Single mutations in a nanobody designed against an AraC effector-binding domain

A surface that mixes oily side chains with carboxylates poses a chemical problem: a binder must shield the former from water without burying the latter unpaired. The site studied here was such a surface, on an AraC effector-binding domain-containing protein from Candidatus Bathyarchaeota archaeon, and the binder was a 116-residue nanobody. All structures and binding outcomes were computational estimates, and none was measured.

Target sequence, possibly one domain of the full protein: METAVLFDEMEPVIGQLEKVSLIGYVSTVDKSNAEEEETITSELIERLLGKWERVQGIQDDCIYMMWAWDNRIEGTDKEDMFIGFRVSDDSKAPDDMVKKTLPKGGYAVYSMNPAEIEPETWDKMYKQLFSKESGLEESAPFMLQRHVSEEQVDIYIPVKEAEEKPE

Starting nanobody: QVQLVESGGGLVQPGGRLRLSCAASGFPRSPNIMQWYRQSPGTERELVAAILIQFGVADYGDSVKGRFTISRDNAKTTVYLEMNSLKPEDTATYYCSARRGPDQYWGRGTQVTVSS

This is the structural model for those sequences.
Amino acid sequence: METAVLFDEMEPVIGQLEKVSLIGYVSTVDKSNAEEEETITSELIERLLGKWERVQGIQDDCIYMMWAWDNRIEGTDKEDMFIGFRVSDDSKAPDDMVKKTLPKGGYAVYSMNPAEIEPETWDKMYKQLFSKESGLEESAPFMLQRHVSEEQVDIYIPVKEAEEKPE
Amino acid sequence: QVQLVESGGGLVQPGGRLRLSCAASGFPRSPNIMQWYRQSPGTERELVAAILIQFGVADYGDSVKGRFTISRDNAKTTVYLEMNSLKPEDTATYYCSARRGPDQYWGRGTQVTVSS
Repeated sequence: METAVLFDEMEPVIGQLEKVSLIGYVSTVDKSNAEEEETITSELIERLLGKWERVQGIQDDCIYMMWAWDNRIEGTDKEDMFIGFRVSDDSKAPDDMVKKTLPKGGYAVYSMNPAEIEPETWDKMYKQLFSKESGLEESAPFMLQRHVSEEQVDIYIPVKEAEEKPE
Repeated sequence: QVQLVESGGGLVQPGGRLRLSCAASGFPRSPNIMQWYRQSPGTERELVAAILIQFGVADYGDSVKGRFTISRDNAKTTVYLEMNSLKPEDTATYYCSARRGPDQYWGRGTQVTVSS
């Protein structure tokens, strides 16, 4: 009755959220290569630490990580990983950074301890969230992680009501 | 009341070692980014090291890479700067800094003097 049982009892909070603007760095990551992912993550964070004073309008103390897979999925495990800060909507990215938007809309939000996340956690989360019983479907090909502390990450998954299908 | 208190400075010979400490108190939640800066008379304040607490990832100024290490305690209330292979050019007042959202907080500094 360890971590897997605790995770299986976790339920998301479903709600409508306003637009959120982010500024930071992005890189393409091969998800099948855990060493590459860790290396790139450290590189982006180091870069962020060296240049973050140039970011104006930072809104909170959290680090935001966004994974997107909307355009490079043919036969590969490559995804885009963004790491950055939440900023005011009118903030402009410095020349060497990018601005990203968490779109206004419906989201499922899971709050968990990062130390309790296992490789199968993501599959179980998505399978549960997008089961036929949920009535939900994925509204965009990304996931946002809001890193609050070493003990808390909030996972935002964009959702919408599933479309009805004629028989 | 937010406070950052540096300690561990002093006089040391070239090639020597020092460990600086920065105790953070009065924060409702531990700062996410903590930093060490230094300043010599007549110069601009220079970033020495920074750490993103929750990821344990650090960055260093070019002049100290490989010689200095930033770290933190398990309670995340104290940040350290291990200084090895010290040079006369490292002589400066060293300041601890913490960031919470848009705000940056500073300690009063601790003097490090590297001299024969």

Residues were numbered sequentially along each chain, without an antibody numbering scheme. The target presented a helical face carrying Ile45, Glu46, Leu49, Trp52 and Glu53, a loop including Gln59 to Ile63, and a neighbouring region with Phe85 and His147 to Glu150. Each trial made one mutation in the best design so far, initially the starting nanobody.

The first trial put tyrosine in place of Asn32 in CDR1, and predicted binding dropped sharply. The asparagine had formed a hydrogen bond to the backbone of target Asp61. With tyrosine, the complex could not be modelled reliably, so no new contacts could be assigned. A large ring may have been unable to fit where a compact amide had reached the target's main chain. Asn32 was retained.

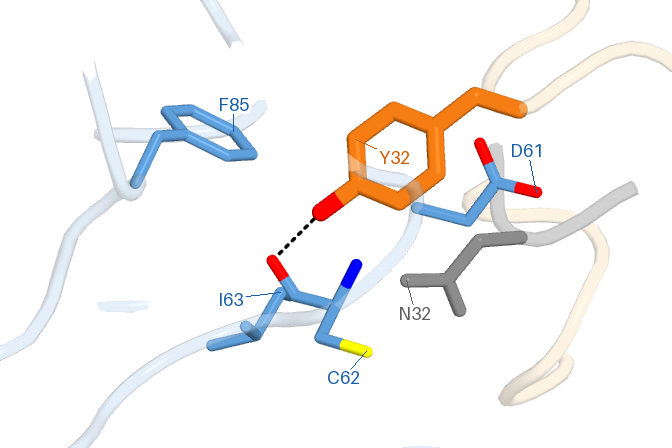
Tyrosine in place of Asn32 near target Asp61, Cys62, Ile63 and Phe85, with the old side chain gray, the new one orange and target residues blue. The close-ups each come from a single predicted structure, whose polar contacts are dashed; the text goes by what most predictions agree on, which may be fewer bonds.

In trial 2, tryptophan in place of Arg29 in CDR1 was expected to leave the strength of the complex about unchanged. Arginine had formed a salt bridge with target Asp61 and lain against Val148, hydrogen bonding to its backbone. Tryptophan only grazed Asp61, and binder Gln54 lost contact with target Glu150. That these losses cost so little suggested that the exchange of partners at position 29 mattered less than the contacts implied. The mutation was not kept.

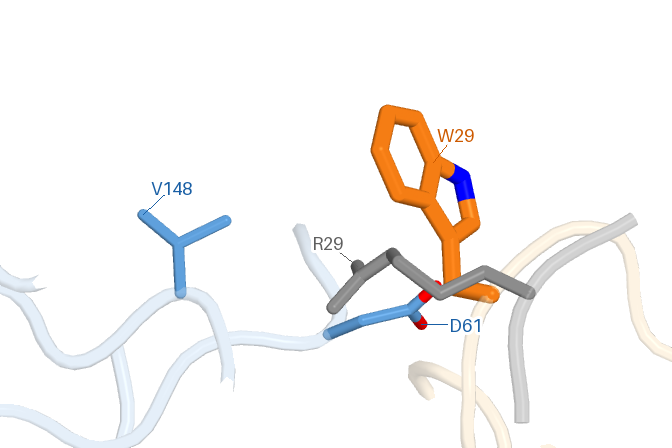
Tryptophan in place of Arg29, with target Asp61 and Val148.

What leucine in place of Arg99 in CDR3 did to predicted binding, in trial 3, was improve it. Both side chains rested against target Trp52, so the partner stayed the same while the chemistry changed. Leucine probably offered the indole a nonpolar surface without the cost of drawing a charged group out of water. This variant became the best design so far.

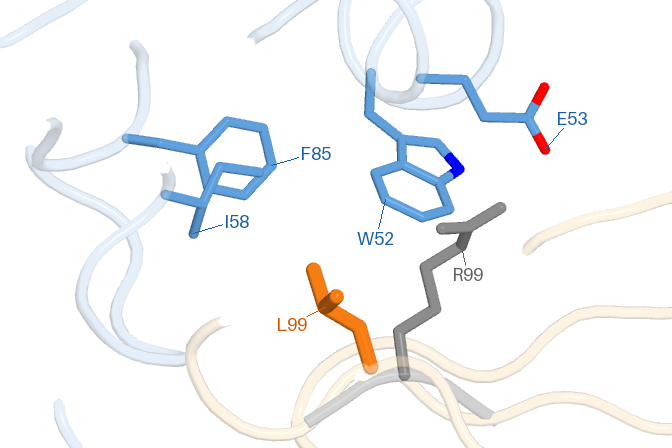
Leucine in place of Arg99, with target Trp52, Glu53, Ile58 and Phe85.

Judged against the best design so far, leucine in place of Gln54 in CDR2 diminished predicted binding in trial 4. Glutamine had contacted target Ser149 and Glu150, and leucine reached both of these as well as His147. Elsewhere, binder Asp59 met target Leu49 and binder Arg100 met target Asp61. The added contacts evidently did not compensate, perhaps because this polar patch suited an amide better than a hydrocarbon. Gln54 stayed.

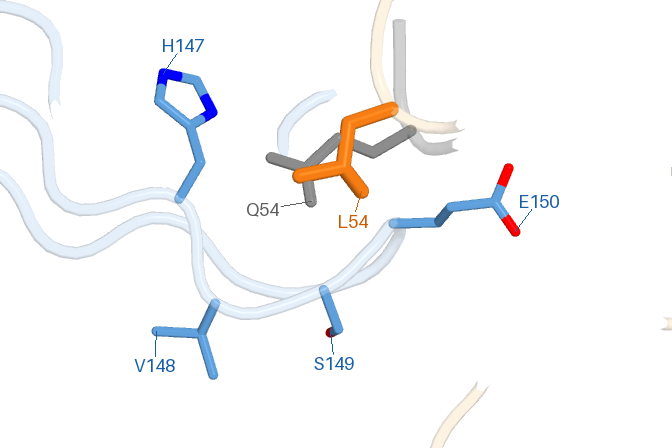
Leucine in place of Gln54, with target His147, Val148, Ser149 and Glu150.

In trial 5, isoleucine in place of Leu99 appeared, in the prediction, to impair binding. Isoleucine still touched target Trp52, but binder Gln35 lost its contact with that residue. Since the two isomers are similarly hydrophobic, shape was the likelier cause: isoleucine branches next to the backbone and may have fitted less well beside the indole. Leucine was retained.

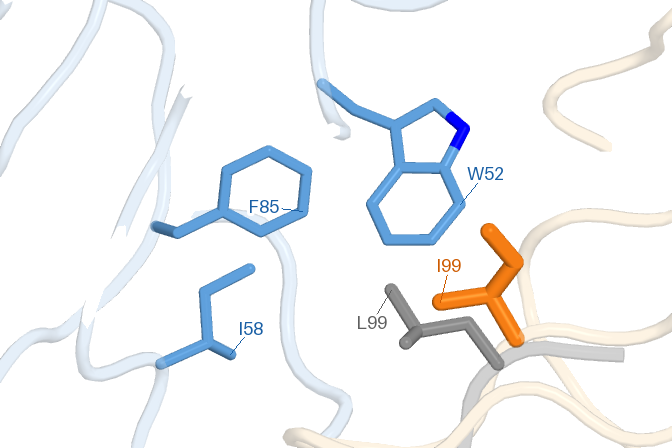
Isoleucine in place of Leu99, with target Trp52, Ile58 and Phe85.

Given glutamate in place of Gln104 in CDR3, the predicted binding of the nanobody dropped in trial 6. Like glutamine, glutamate lay against target Trp52, but it also brought a negative charge near target Glu53. Repulsion plausibly outweighed the gains elsewhere, which included hydrogen bonds from binder Arg29 to the target's Val148 backbone and from binder Gln35 to Trp52. Binder Val57 also lost contact with target Ser42. The mutation was discarded.

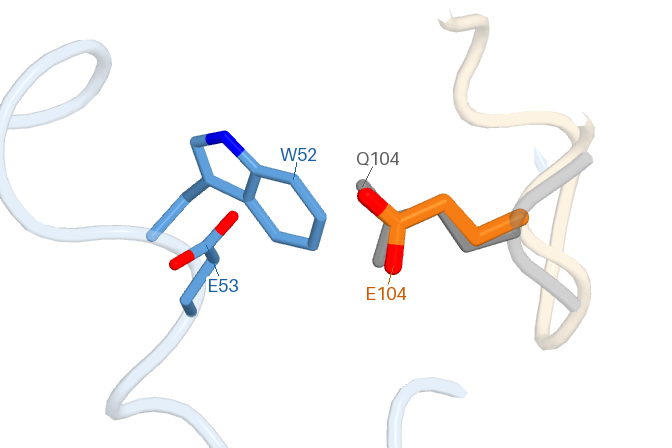
Glutamate in place of Gln104, with target Trp52 and Glu53.

In trial 7, asparagine in place of Arg100 in CDR3 was expected to strengthen the complex. Arginine had formed a salt bridge with target Asp61, whereas asparagine made only marginal contact with it, so the contacts did not explain the gain. One possibility was that the ion pair had not repaid the cost of immobilising and partly dehydrating a long side chain. Asn100 was carried forward alongside Leu99.

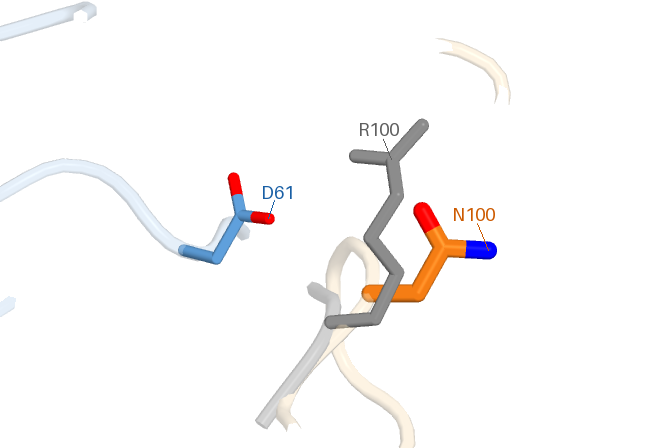
Asparagine in place of Arg100, with target Asp61.

The effect of threonine in place of Leu99, in trial 8, was to reduce predicted binding greatly. Leucine had lain against target Trp52, but the threonine variant yielded no dependable bound arrangement to compare with it. Threonine branches at the same point as isoleucine and is also smaller and more polar. The results at this position were thus consistent with a need for both nonpolar surface and leucine's shape, and Leu99 remained.

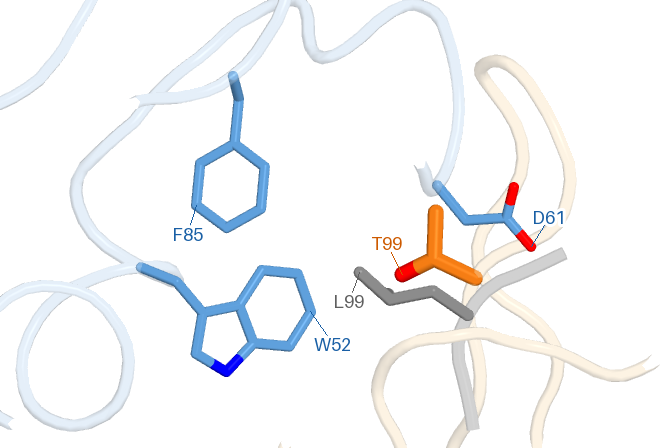
Threonine in place of Leu99, with target Trp52, Asp61 and Phe85.

Compared with the best design so far, leucine in place of Pro102 in CDR3 conferred much weaker predicted binding in trial 9. Both residues contacted target Gln59, and the only loss was between Tyr37 of the binder's framework and target Glu53. This seemed too little to account for so large a fall. Proline restricts the backbone and may have held CDR3 in a shape that suited the site. It was retained.

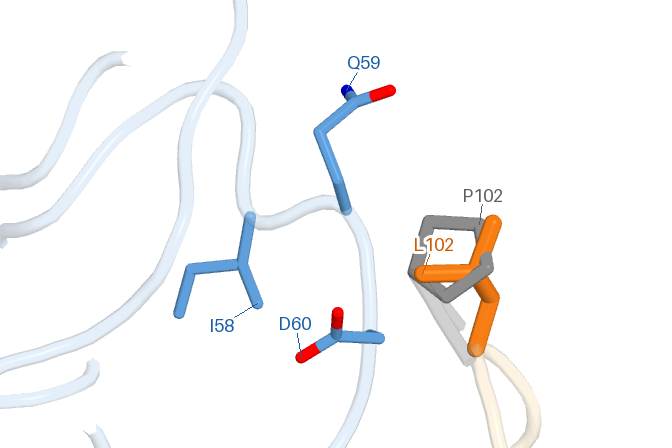
Leucine in place of Pro102, with target Ile58, Gln59 and Asp60.

In trial 10, arginine in place of Val57 in CDR2 appeared to have essentially no effect on modelled binding. Valine had sat against target Ile45 and Glu46. Arginine kept the Ile45 contact, hydrogen bonded to Ser42 and formed a salt bridge with Glu46, which was no longer close to the negative charge of binder Asp59. Binder Asn32 and Ile33 gained backbone hydrogen bonds to target Asp61, while binder Phe55 lost contact with target Met65. The new polar interactions may only have offset the cost of desolvating arginine. Val57 stayed.

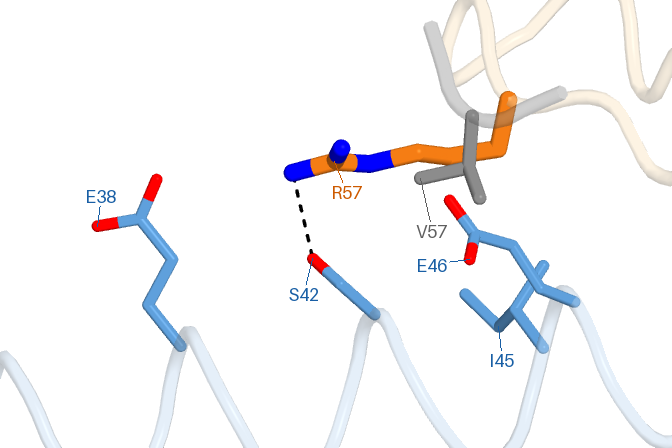
Arginine in place of Val57, with target Glu38, Ser42, Ile45 and Glu46.

With aspartate in place of Gly56 in CDR2, predicted binding rose in trial 11. Neither residue made a persistent contact with the target, so the interface offered no direct explanation. Aspartate may have influenced the conformation of the loop that presented Gln54, Phe55 and Val57. Asp56 joined Leu99 and Asn100 in the best design so far.

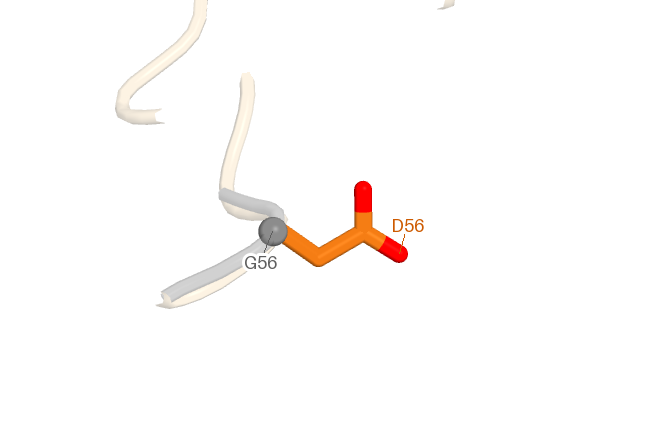
Aspartate in place of Gly56, with no target residue near enough to be drawn.

In trial 12, phenylalanine in place of Leu52 in CDR2 was expected to weaken the complex. The ring touched the same target residues as leucine, namely Ile45, Leu49 and Ile63. Binder Asn32 and Ile33 gained interactions with target Asp61, and binder Lys76 gained a contact with Glu150. However, binder Phe55 lost target Thr41 and Met65, and binder Val57 lost Ser42, suggesting that the extra bulk had displaced its CDR2 neighbours. The mutation was not kept.

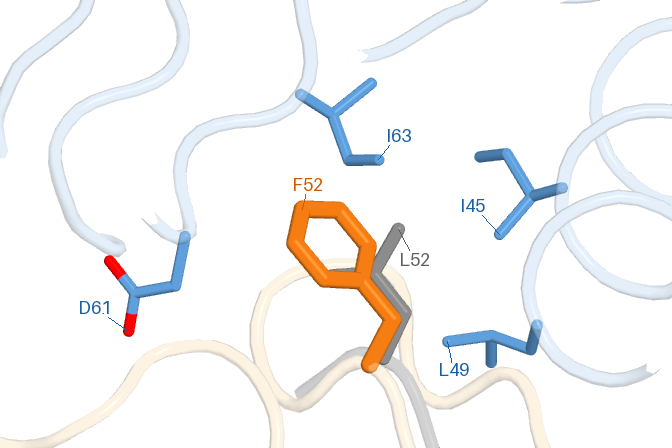
Phenylalanine in place of Leu52, with target Ile45, Leu49, Asp61 and Ile63.

What lysine in place of Arg29 did to predicted binding, in trial 13, was essentially nothing. Lysine preserved the salt bridge with target Asp61 and the hydrogen bond to the Val148 backbone, losing only the close fit against Val148. Together with the tryptophan result, this indicated a tolerant position. Arg29 remained.

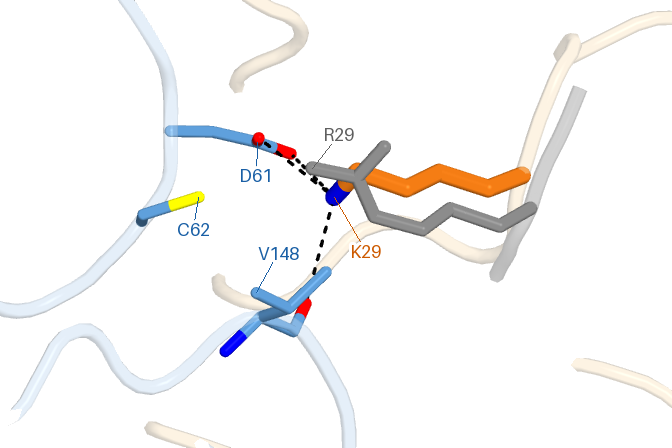
Lysine in place of Arg29, with target Asp61, Cys62 and Val148.

Judged against the best design so far, asparagine in place of Leu52 improved predicted binding in trial 14. Asparagine kept leucine's contacts with target Ile45 and Leu49 but not with Ile63. Binder Ile33 gained contact with target Trp52 as binder Gln104 lost it, and both Asn32 and Ile33 formed backbone hydrogen bonds to target Asp61. The Asn32 bond had also appeared with phenylalanine, so it could not by itself explain the gain. A polar residue was an unexpected match for these oily partners, but its smaller size may have let the surrounding loops settle more closely. Asn52 was carried forward.

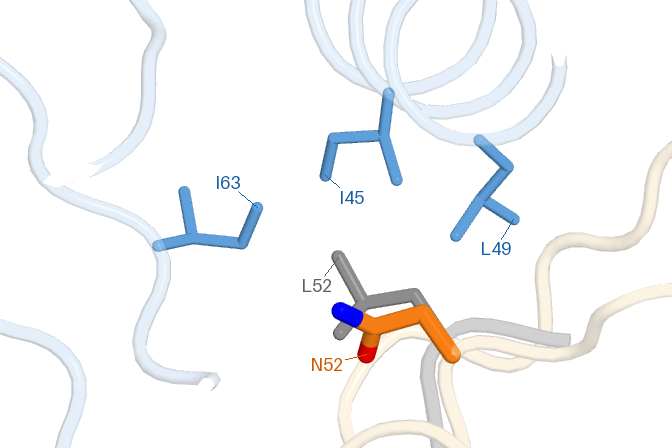
Asparagine in place of Leu52, with target Ile45, Leu49 and Ile63.

In trial 15, threonine in place of Gly101 in CDR3 appeared to leave predicted binding about level. Glycine had only brushed target Gln59 and Asp60. Threonine made fuller contact with Asp60, and binder Gln104 gained a hydrogen bond to target Trp52. The position seemed to have room for a small side chain without benefiting from it, and Gly101 stayed.

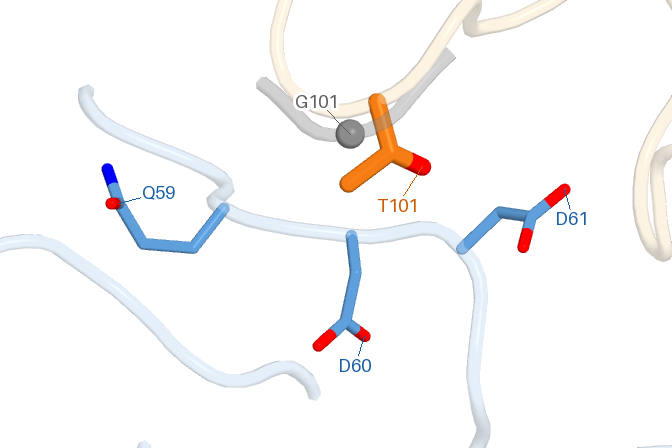
Threonine in place of Gly101, with target Gln59, Asp60 and Asp61.

The best design overall carried asparagine in place of Leu52, aspartate in place of Gly56, leucine in place of Arg99 and asparagine in place of Arg100. Its predicted binding was far better than that of the starting nanobody, and its interface was modelled with confidence.

Final nanobody: QVQLVESGGGLVQPGGRLRLSCAASGFPRSPNIMQWYRQSPGTERELVAAINIQFDVADYGDSVKGRFTISRDNAKTTVYLEMNSLKPEDTATYYCSALNGPDQYWGRGTQVTVSS

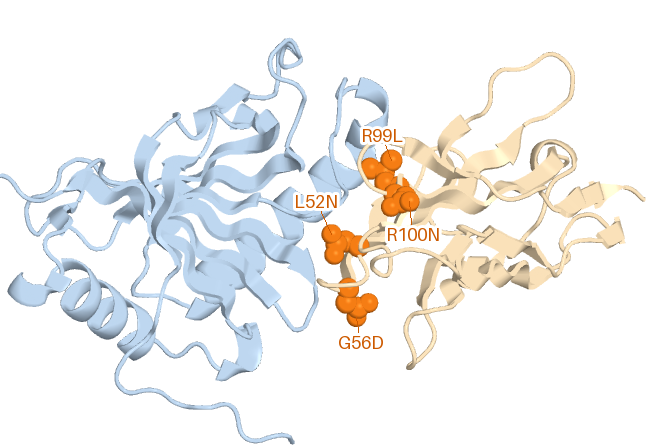
The whole final complex, with the target pale blue, the binder pale orange and the side chains that differ from the start as orange spheres.

Taken together, the predictions favored a binder that covered the target's hydrophobic residues with closely fitting side chains. Binder Leu99, preferred over arginine, isoleucine and threonine, lay against target Trp52 together with Ile33 and Gln35. Ile33 also reached target Leu49 and Phe85, while binder Ala50, Phe55 and Val57 helped cover Ile45, Leu49 and Ile63, although of these four binder positions only 57 was varied. Beside them, binder position 52 did best with a compact asparagine. The polar parts of the site favored neutral amides, with binder Asn32 and Asn100 near target Asp61, Gln54 at His147, Ser149 and Glu150, and Gln104 near Glu53. Pro102 and Asp56 were also preferred, possibly for their effects on loop shape, whereas positions 29, 57 and 101 tolerated the alternatives tried.

The predictions disfavored aromatic bulk at binder positions 32 and 52, branching next to the backbone at 99, leucine at 54 or 102, and a negative charge at 104. Although the site was acidic, they did not reward salt bridges for their own sake: losing one at position 29 or adding one at 57 changed little, and the design was expected to bind better without the one at 100.